# Reshaping a nanobody against a VRR-NUC domain protein

The target was a VRR-NUC domain-containing protein from Bacillota.

Target sequence: MRERDVESYLKTNIERIGGMCLKFVSPGKSGVPDRICLLPNGRQFFVELKAPGKKLTALQRKVKKQFMQLGHTVFVADCKKEVDEIIDYVTGRWPE

Starting nanobody, numbered sequentially rather than by an antibody scheme: EVQLVESGGGVVQPGGSLRLSCAASGFTISDASMAWYRQAAGIERELIASIYFDGSIDYVDSVKGRFTISRDNSENTMYLQMNSLRAEDTGLYYCARTLGYSYIIAYWGQGTLVTVSS

Modelled complex:
């Protein structure tokens, strides 16, 4: 499974729950997450996509930490299972 | 309701051993990512060991070879076997359910205290 397969799966599943999953680009800052996801009721988060088995670079880890320190969630996904977990988390479908 | 309840902490001399337990309810641990964190006084919680949804296990260097993370799916319980304990291992130990490699914590336990002193 390639990164583009994980990306497509994420986009489809965000759209299925009424959201938008857009490419995120910041010309003035390297290492930003690949996607910004917008959900109903003003919810938003970022997702960094990796090919299976690939880890964040040092720069990506630093940027993720910066976003999280400002209160913005950055998820990481390298497979469909991780995408499923993100969807369950943001929709409140984690087991209570 | 999701609950994570740690137990097994206590006072032990350097070189001693303890086994921590994290009893989970409200979800099934066999296909979840989980981790142990510890917090020494005045320091942020730090990751020490992870078991991922795919069965992969990872340790930080300071505990590698001394600590073993495991789980018993029939008891829905995660364990941390801690051997060759050192004074710097003293702290409050938390189990957590995580979102895999995002390292975002979905649930924390209440913590169990480990004191290593001579």
């Amino acid at each position: 499974m390639r990164e583009r397969d994980v990306e497509s799966y994420l986009k489809t599943n965000i759209e299925r729950i009424g959201g938008m999953c857009l490419k995120f680009v910041s010309p003035g800052k390297s290492g930003v997450p690949d996607r910004i996801c917008l959900l109903p009721n003003g919810r938003q988060f970022f997702v960094e996509l990796k090919a299976p088995g690939k880890k964040l670079t040092a720069l990506q880890r630093k940027v993720k930490k910066q976003f999280m320190q400002l209160g913005h969630t950055v998820f990481v996904a390298d497979c469909k299972k991780e995408v499923d977990e993100i969807i369950d988390y943001v929709t409140g479908r984690w087991p209570e | 309701e999701v609950q994570l309840v740690e137990s097994g902490g206590g006072v032990v001399q350097p070189g001693g051993s303890l086994r921590l337990s994290c009893a989970a309810s409200g979800f099934t641990i066999s296909d979840a990512s989980m981790a142990w964190y510890r917090q020494a006084a005045g320091i942020e919680r730090e990751l020490i060991a992870s078991i991922y949804f795919d069965g992969s296990i990872d340790y930080v260097d300071s505990v590698k070879g001394r600590f073993t993370i495991s789980r018993d799916n029939s008891e829905n319980t995660m364990y941390l076997q801690m051997n060759s304990l050192r004074a710097e291992d003293t702290g409050l130990y938390y189990c957590a359910r995580t979102l895999g490699y995002s390292y975002i914590i979905a649930y924390w336990g209440q913590g169990t205290l480990v004191t290593v002193s001579s």

All structures and binding effects here were computed predictions, not experimental measurements.

## CDR3 and position 53 in CDR2

In round 1, the modeled complex suggested that Y101P/Y107E loosened binding relative to the starting nanobody. The backbone of Y101 had hydrogen-bonded to target E82, while Y107 had rested against target W94 and bonded to the backbone of P95. The variant had no reliable pose. Proline lacks a backbone NH and glutamate lacks an aromatic ring, so either could have been responsible.

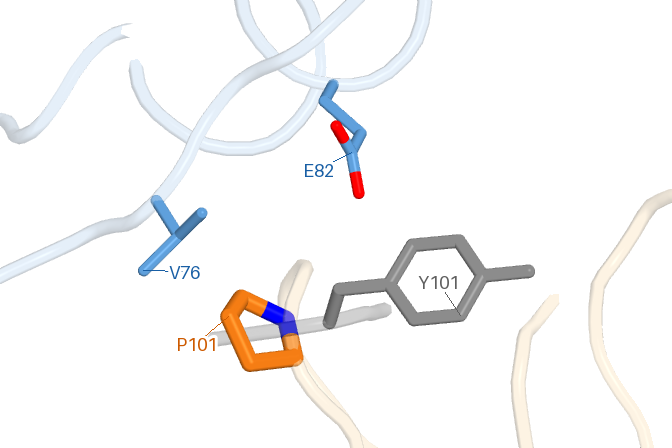
Y101P laid onto the earlier pose near target V76 and E82, with the old side chain gray, the new one orange and target residues blue. Dashes in these pictures mark polar contacts in a single prediction; the description keeps to bonds found in a majority of the models.

The F53L/A106I variant of round 2 was predicted to bind more strongly, and it became the parent sequence. L53 kept the phenylalanine's contacts with target K81 and E82 but lost C79. Position 106 switched from target Y89 to W94, whose broad ring plausibly suited a larger hydrophobic partner. Binder R97 also gained a salt bridge to target E85, while binder L99 lost touch with W94.

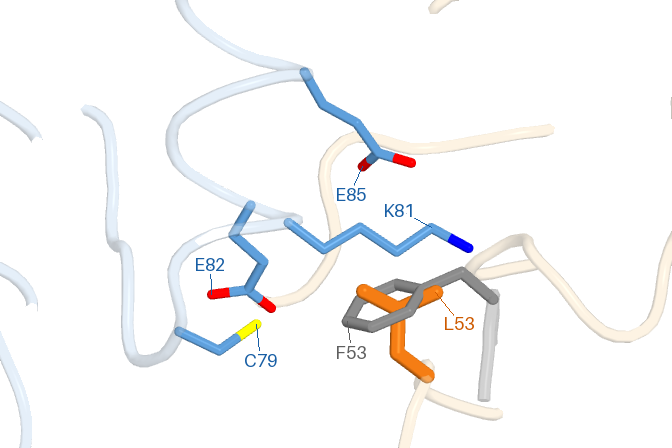
F53L beside target C79, K81, E82 and E85.

In the round 3 model, L53F/I106D appeared to leave the nanobody far worse at binding. No dependable pose emerged. Aspartate put a charge where isoleucine had lain against target W94, a potentially costly exchange because a carboxylate prefers water or polar partners.

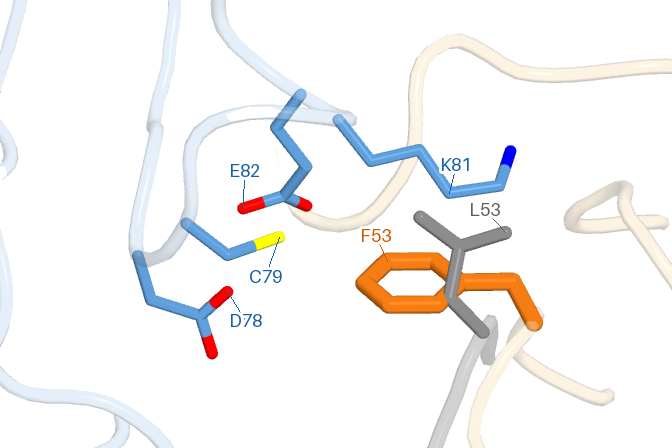
L53F with target D78, C79, K81 and E82.

## CDR3 against target F75

Round 4 brought D54H/L99F, which made the nanobody far less sticky in the prediction. Binder D54 had only grazed target G53, whereas L99 had nestled against target F75, E85 and Y89. A rigid ring may have fitted poorly there, but the variant could not be placed with confidence, and the histidine may also have mattered.

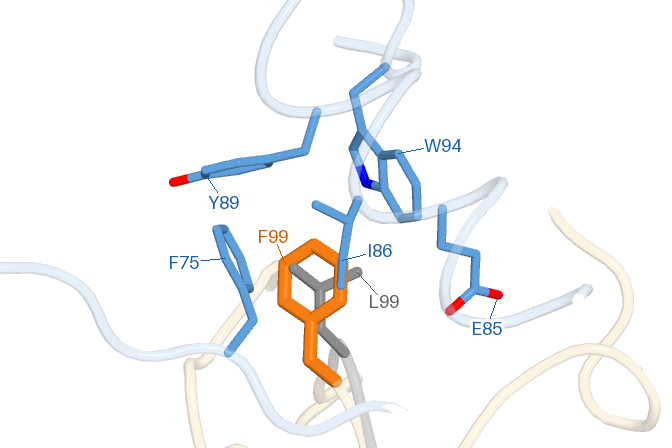
L99F among target F75, E85, I86, Y89 and W94.

Modeling in round 5 suggested that L99F/S102H greatly loosened binding, with no trustworthy pose. Binder S102 had touched target F75 and made two hydrogen bonds, one from its own backbone to K64 and one to the backbone of V76. Histidine may have been too large for that arrangement. L99F had now appeared in two steep losses, though never alone.

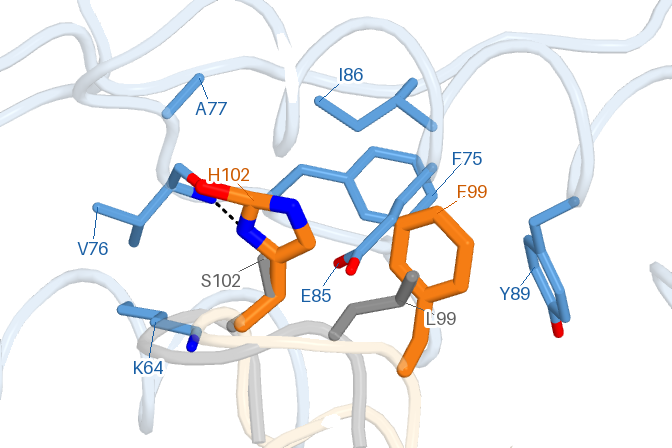
L99F/S102H with target residues including K64, F75, V76 and Y89.

## CDR1 and the CDR3 tyrosines

The D31E/Y107R variant of round 6 probably bound less strongly, according to the model. D31 had held target K81 through a salt bridge and a backbone hydrogen bond, but the longer E31 only brushed K81 and E85. R107 scarcely reached target P95, giving up the tyrosine's hydrogen bond there and its packing against W94 and P95. Binder Y101 gained contact with target D78, while binder R97 lost its salt bridge.

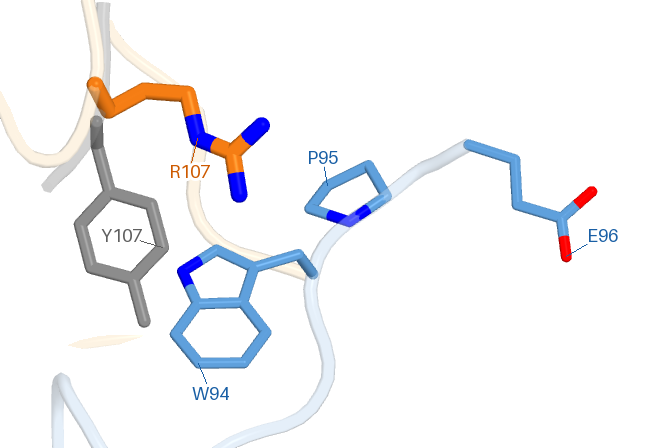
Y107R near target W94, P95 and E96.

In the round 7 model, Y101F/Y107A appeared to make a much poorer binder, without a reliable pose. Y101, which had leaned on target K55 and V76, lost only its hydroxyl. Y107 lost the entire ring that had met target W94 and P95. That was the more drastic chemical change, although the two effects could not be separated.

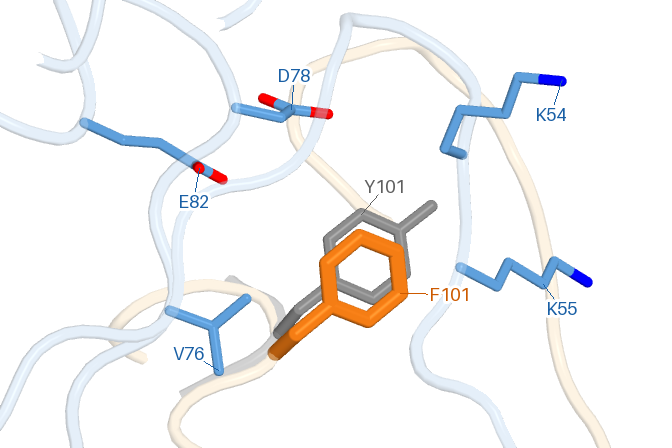
Y101F with target K54, K55, V76, D78 and E82.

## CDR2 and CDR3 around target D78 and E82

In round 8, L53F alone rendered the nanobody stickier in the prediction and was carried forward. The restored ring lay against target C79 and K81, where leucine had touched K81 and E82. Next door, binder Y52 gained hydrogen bonds to target D78 and E82 and packed against E82.

The parent sequence now differed from the start only by A106I. That pointed to isoleucine as the source of the gain in round 2, and to I106D as the source of the loss in round 3.

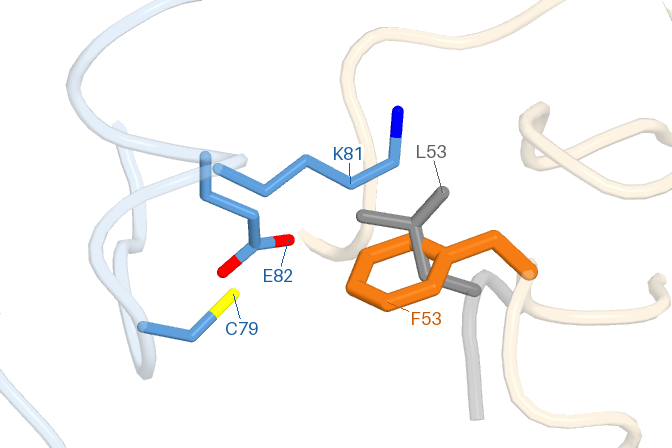
L53F beside target C79, K81 and E82.

For round 9, the model suggested that Y52S/S102Y sharply weakened binding, and it gave no convincing pose. Serine at 52 was probably too short to reach target D78 and E82 as tyrosine had. Tyrosine at 102 posed the opposite problem, adding bulk where a small residue had sat close to target K64, F75 and V76.

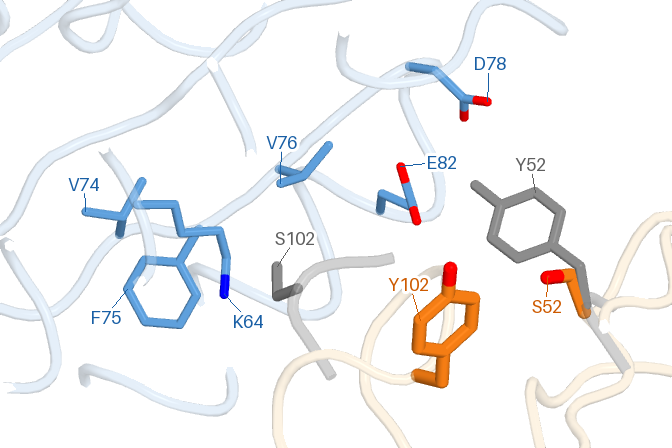
Y52S/S102Y laid onto the earlier pose, with target residues including K64, F75, D78 and E82.

The Y101K variant of round 10 was expected to bind about as strongly as the parent sequence, and it was not kept. Lysine exchanged the tyrosine's packing against target V76 for a salt bridge with D78, while the backbone hydrogen bond to target E82 survived. The gain and loss seemingly canceled.

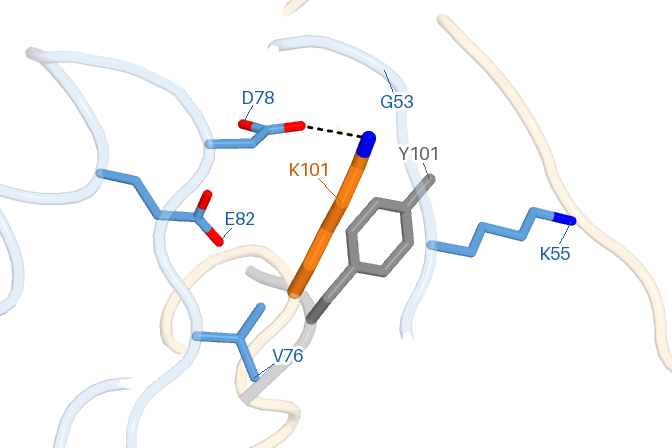
Y101K with target G53, K55, V76, D78 and E82.

## Position 106 and target W94

In the round 11 model, I106V/Y107I appeared to leave the nanobody far worse at binding. V106 still touched target W94, but I107 found no stable partner, losing the tyrosine's packing against W94 and P95 and its hydrogen bond. Binder L99 gained target W94 and lost I86. The contacts made position 107 the likelier culprit, without isolating it.

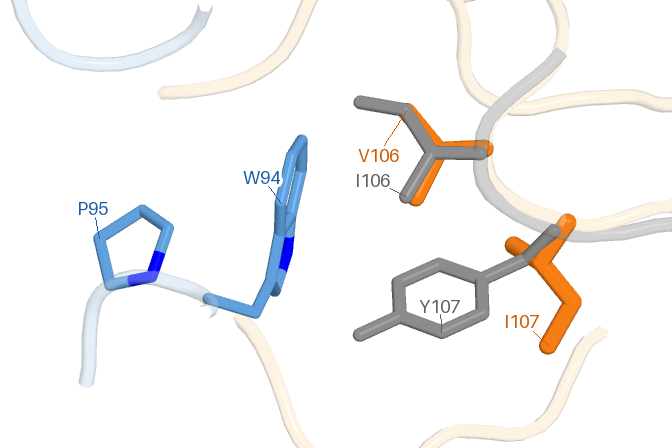
I106V/Y107I beside target W94 and P95.

Round 12 introduced D31R/I106L, which made the modeled nanobody much less sticky. It also sat in a different pose. R31 formed a salt bridge with target D78 in place of the backbone bond to K81, and L106 made a backbone hydrogen bond to target R93 instead of packing against W94. These new polar contacts apparently did not make up for the old arrangement.

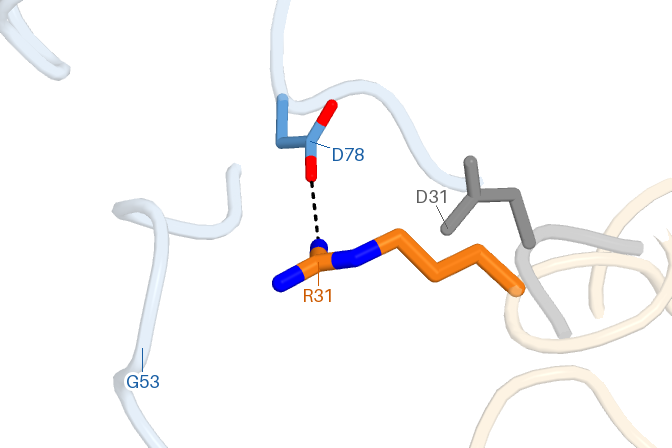
D31R near target G53 and D78, with the old binder laid onto the new pose.

## Along CDR3 from 97 to 103

The modeled complex in round 13 suggested that Y103G loosened binding. Neither residue made a lasting target contact, so direct interactions did not explain this. Glycine may have made the loop too flexible. Elsewhere, binder Y52 lost its hold on target D78 and E82, and binder D54 came near the like-charged D78, although binder F53 and L99 gained contacts with target E82 and W94, respectively.

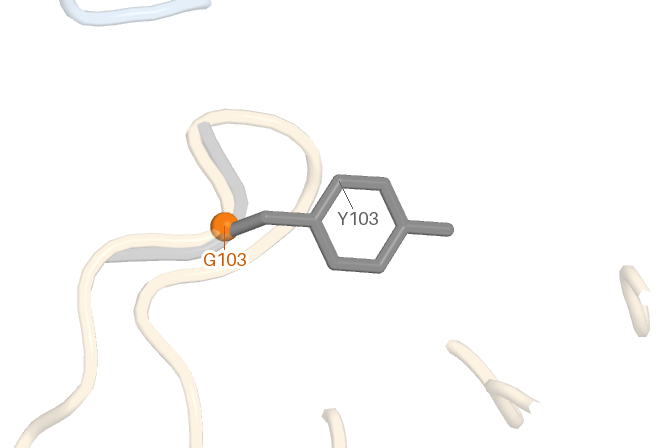
Y103G, with no target residue close enough to be drawn.

The T98Y variant of round 14 was predicted to bind far less strongly. Threonine had only skimmed target E85, and the variant had no settled pose, so the contacts offered little explanation. A large ring may have distorted the loop between binder R97 and L99, both of which touched the target.

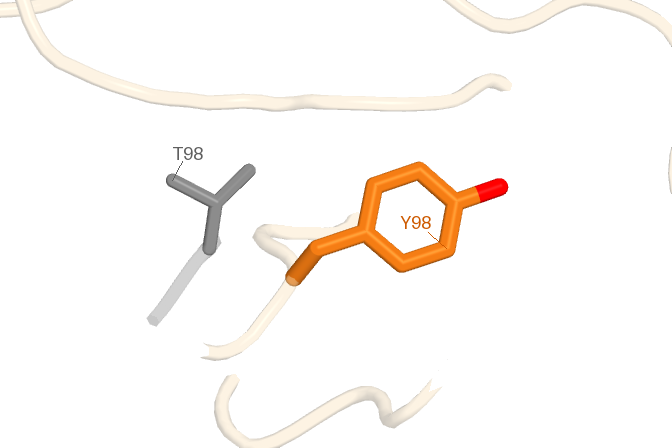
T98Y, with no target residue within drawing range.

In the round 15 model, S102W appeared to leave the nanobody much worse at binding. It could not be positioned reliably. This single mutation supported what the histidine and tyrosine pairs had hinted: a serine close enough to bond with target K64 and the backbone of V76 probably left no room for a ring.

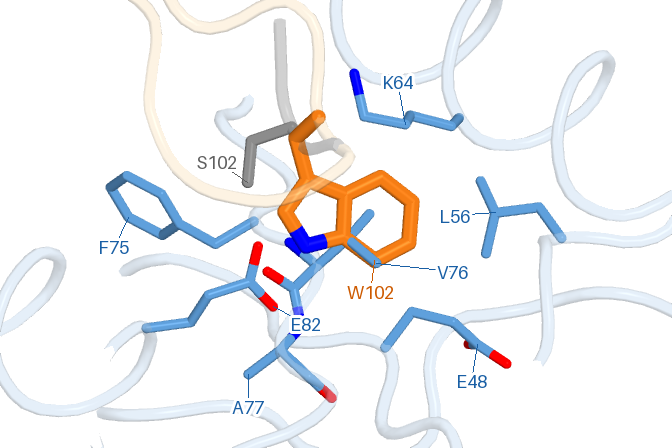
S102W laid onto the earlier pose, with target residues including K64, F75 and V76.

In round 16, D31W/R97N rendered the nanobody far less sticky by prediction, with no credible pose. D31 had made a backbone hydrogen bond to target K81, and R97 had paired with target E85 while lying against W94. Asparagine lacked arginine's charge and reach, and tryptophan added considerable bulk to CDR1. Either could have hurt.

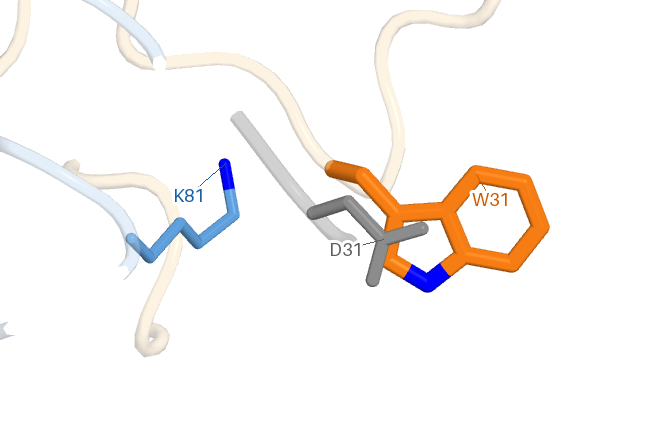
D31W beside target K81.

In round 17, the modeled complex suggested that T98I/Y101K tightened binding, and the variant became the parent sequence. K101 kept the tyrosine's contact with target V76 and its backbone bond to E82, adding packing against D78 and E82 and a salt bridge to D78. I98 had no steady target contact, where threonine had grazed E85. Binder L99 gained target W94, while binder Y52 let go of D78 and E82.

Since Y101K alone had been neutral, T98I seemed to make the difference, by itself or together with the lysine. It may have helped shape the loop, though the contacts did not show how.

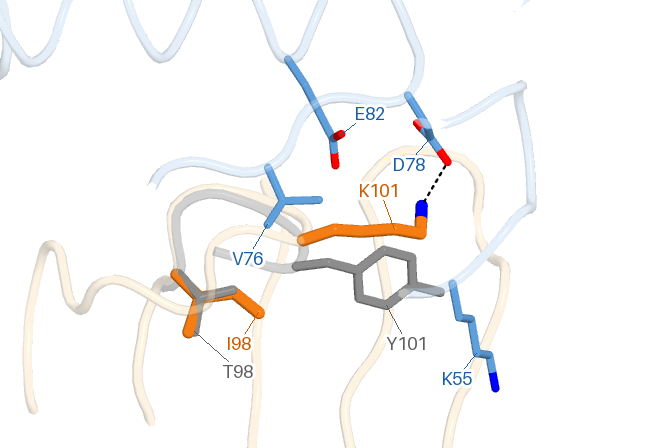
T98I/Y101K with target K55, V76, D78 and E82.

## The whole interface

The best design was the round 17 variant, carrying T98I/Y101K/A106I relative to the start. It was predicted to bind far better than the starting nanobody, with a confidently modeled interface.

Final sequence: EVQLVESGGGVVQPGGSLRLSCAASGFTISDASMAWYRQAAGIERELIASIYFDGSIDYVDSVKGRFTISRDNSENTMYLQMNSLRAEDTGLYYCARILGKSYIIIYWGQGTLVTVSS

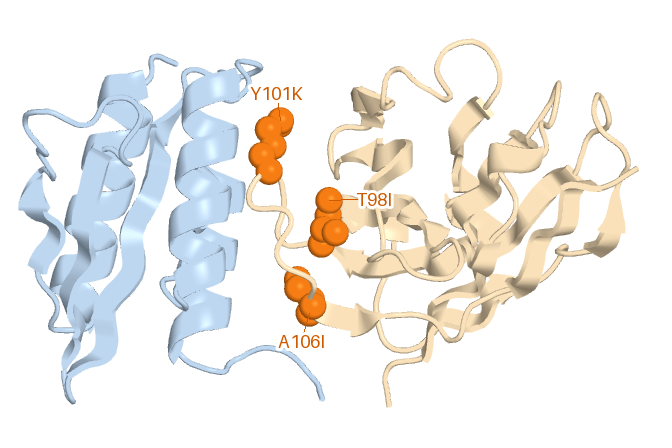
The final complex, with the target pale blue, the binder pale orange and side chains that differ from the start as orange spheres.

The predictions favored a CDR3 that laid hydrophobic side chains across the target's aromatic residues. Binder L99 reached target F75, E85, I86, Y89 and W94, binder I104 covered F75 and Y89, and binder I106 and R97 both met W94. Tyrosine at 107 supplied a hydrogen bond to the backbone of target P95.

Around that core, they favored a small serine at 102 for target K64 and V76, and lysine at 101 facing the acidic target D78 and E82 when accompanied by isoleucine at 98. Phenylalanine beat leucine at 53, against target C79 and K81. Binder D31, D58 and V2 added polar links to target K81, K55 and E96, respectively.

The predictions disfavored bulky rings at 98 and 102, glycine at 103 and aspartate at 106. Every variant that replaced binder D31, R97, L99 or Y107 also lost ground, but always with a second mutation present, so the case for keeping each of those residues was less direct.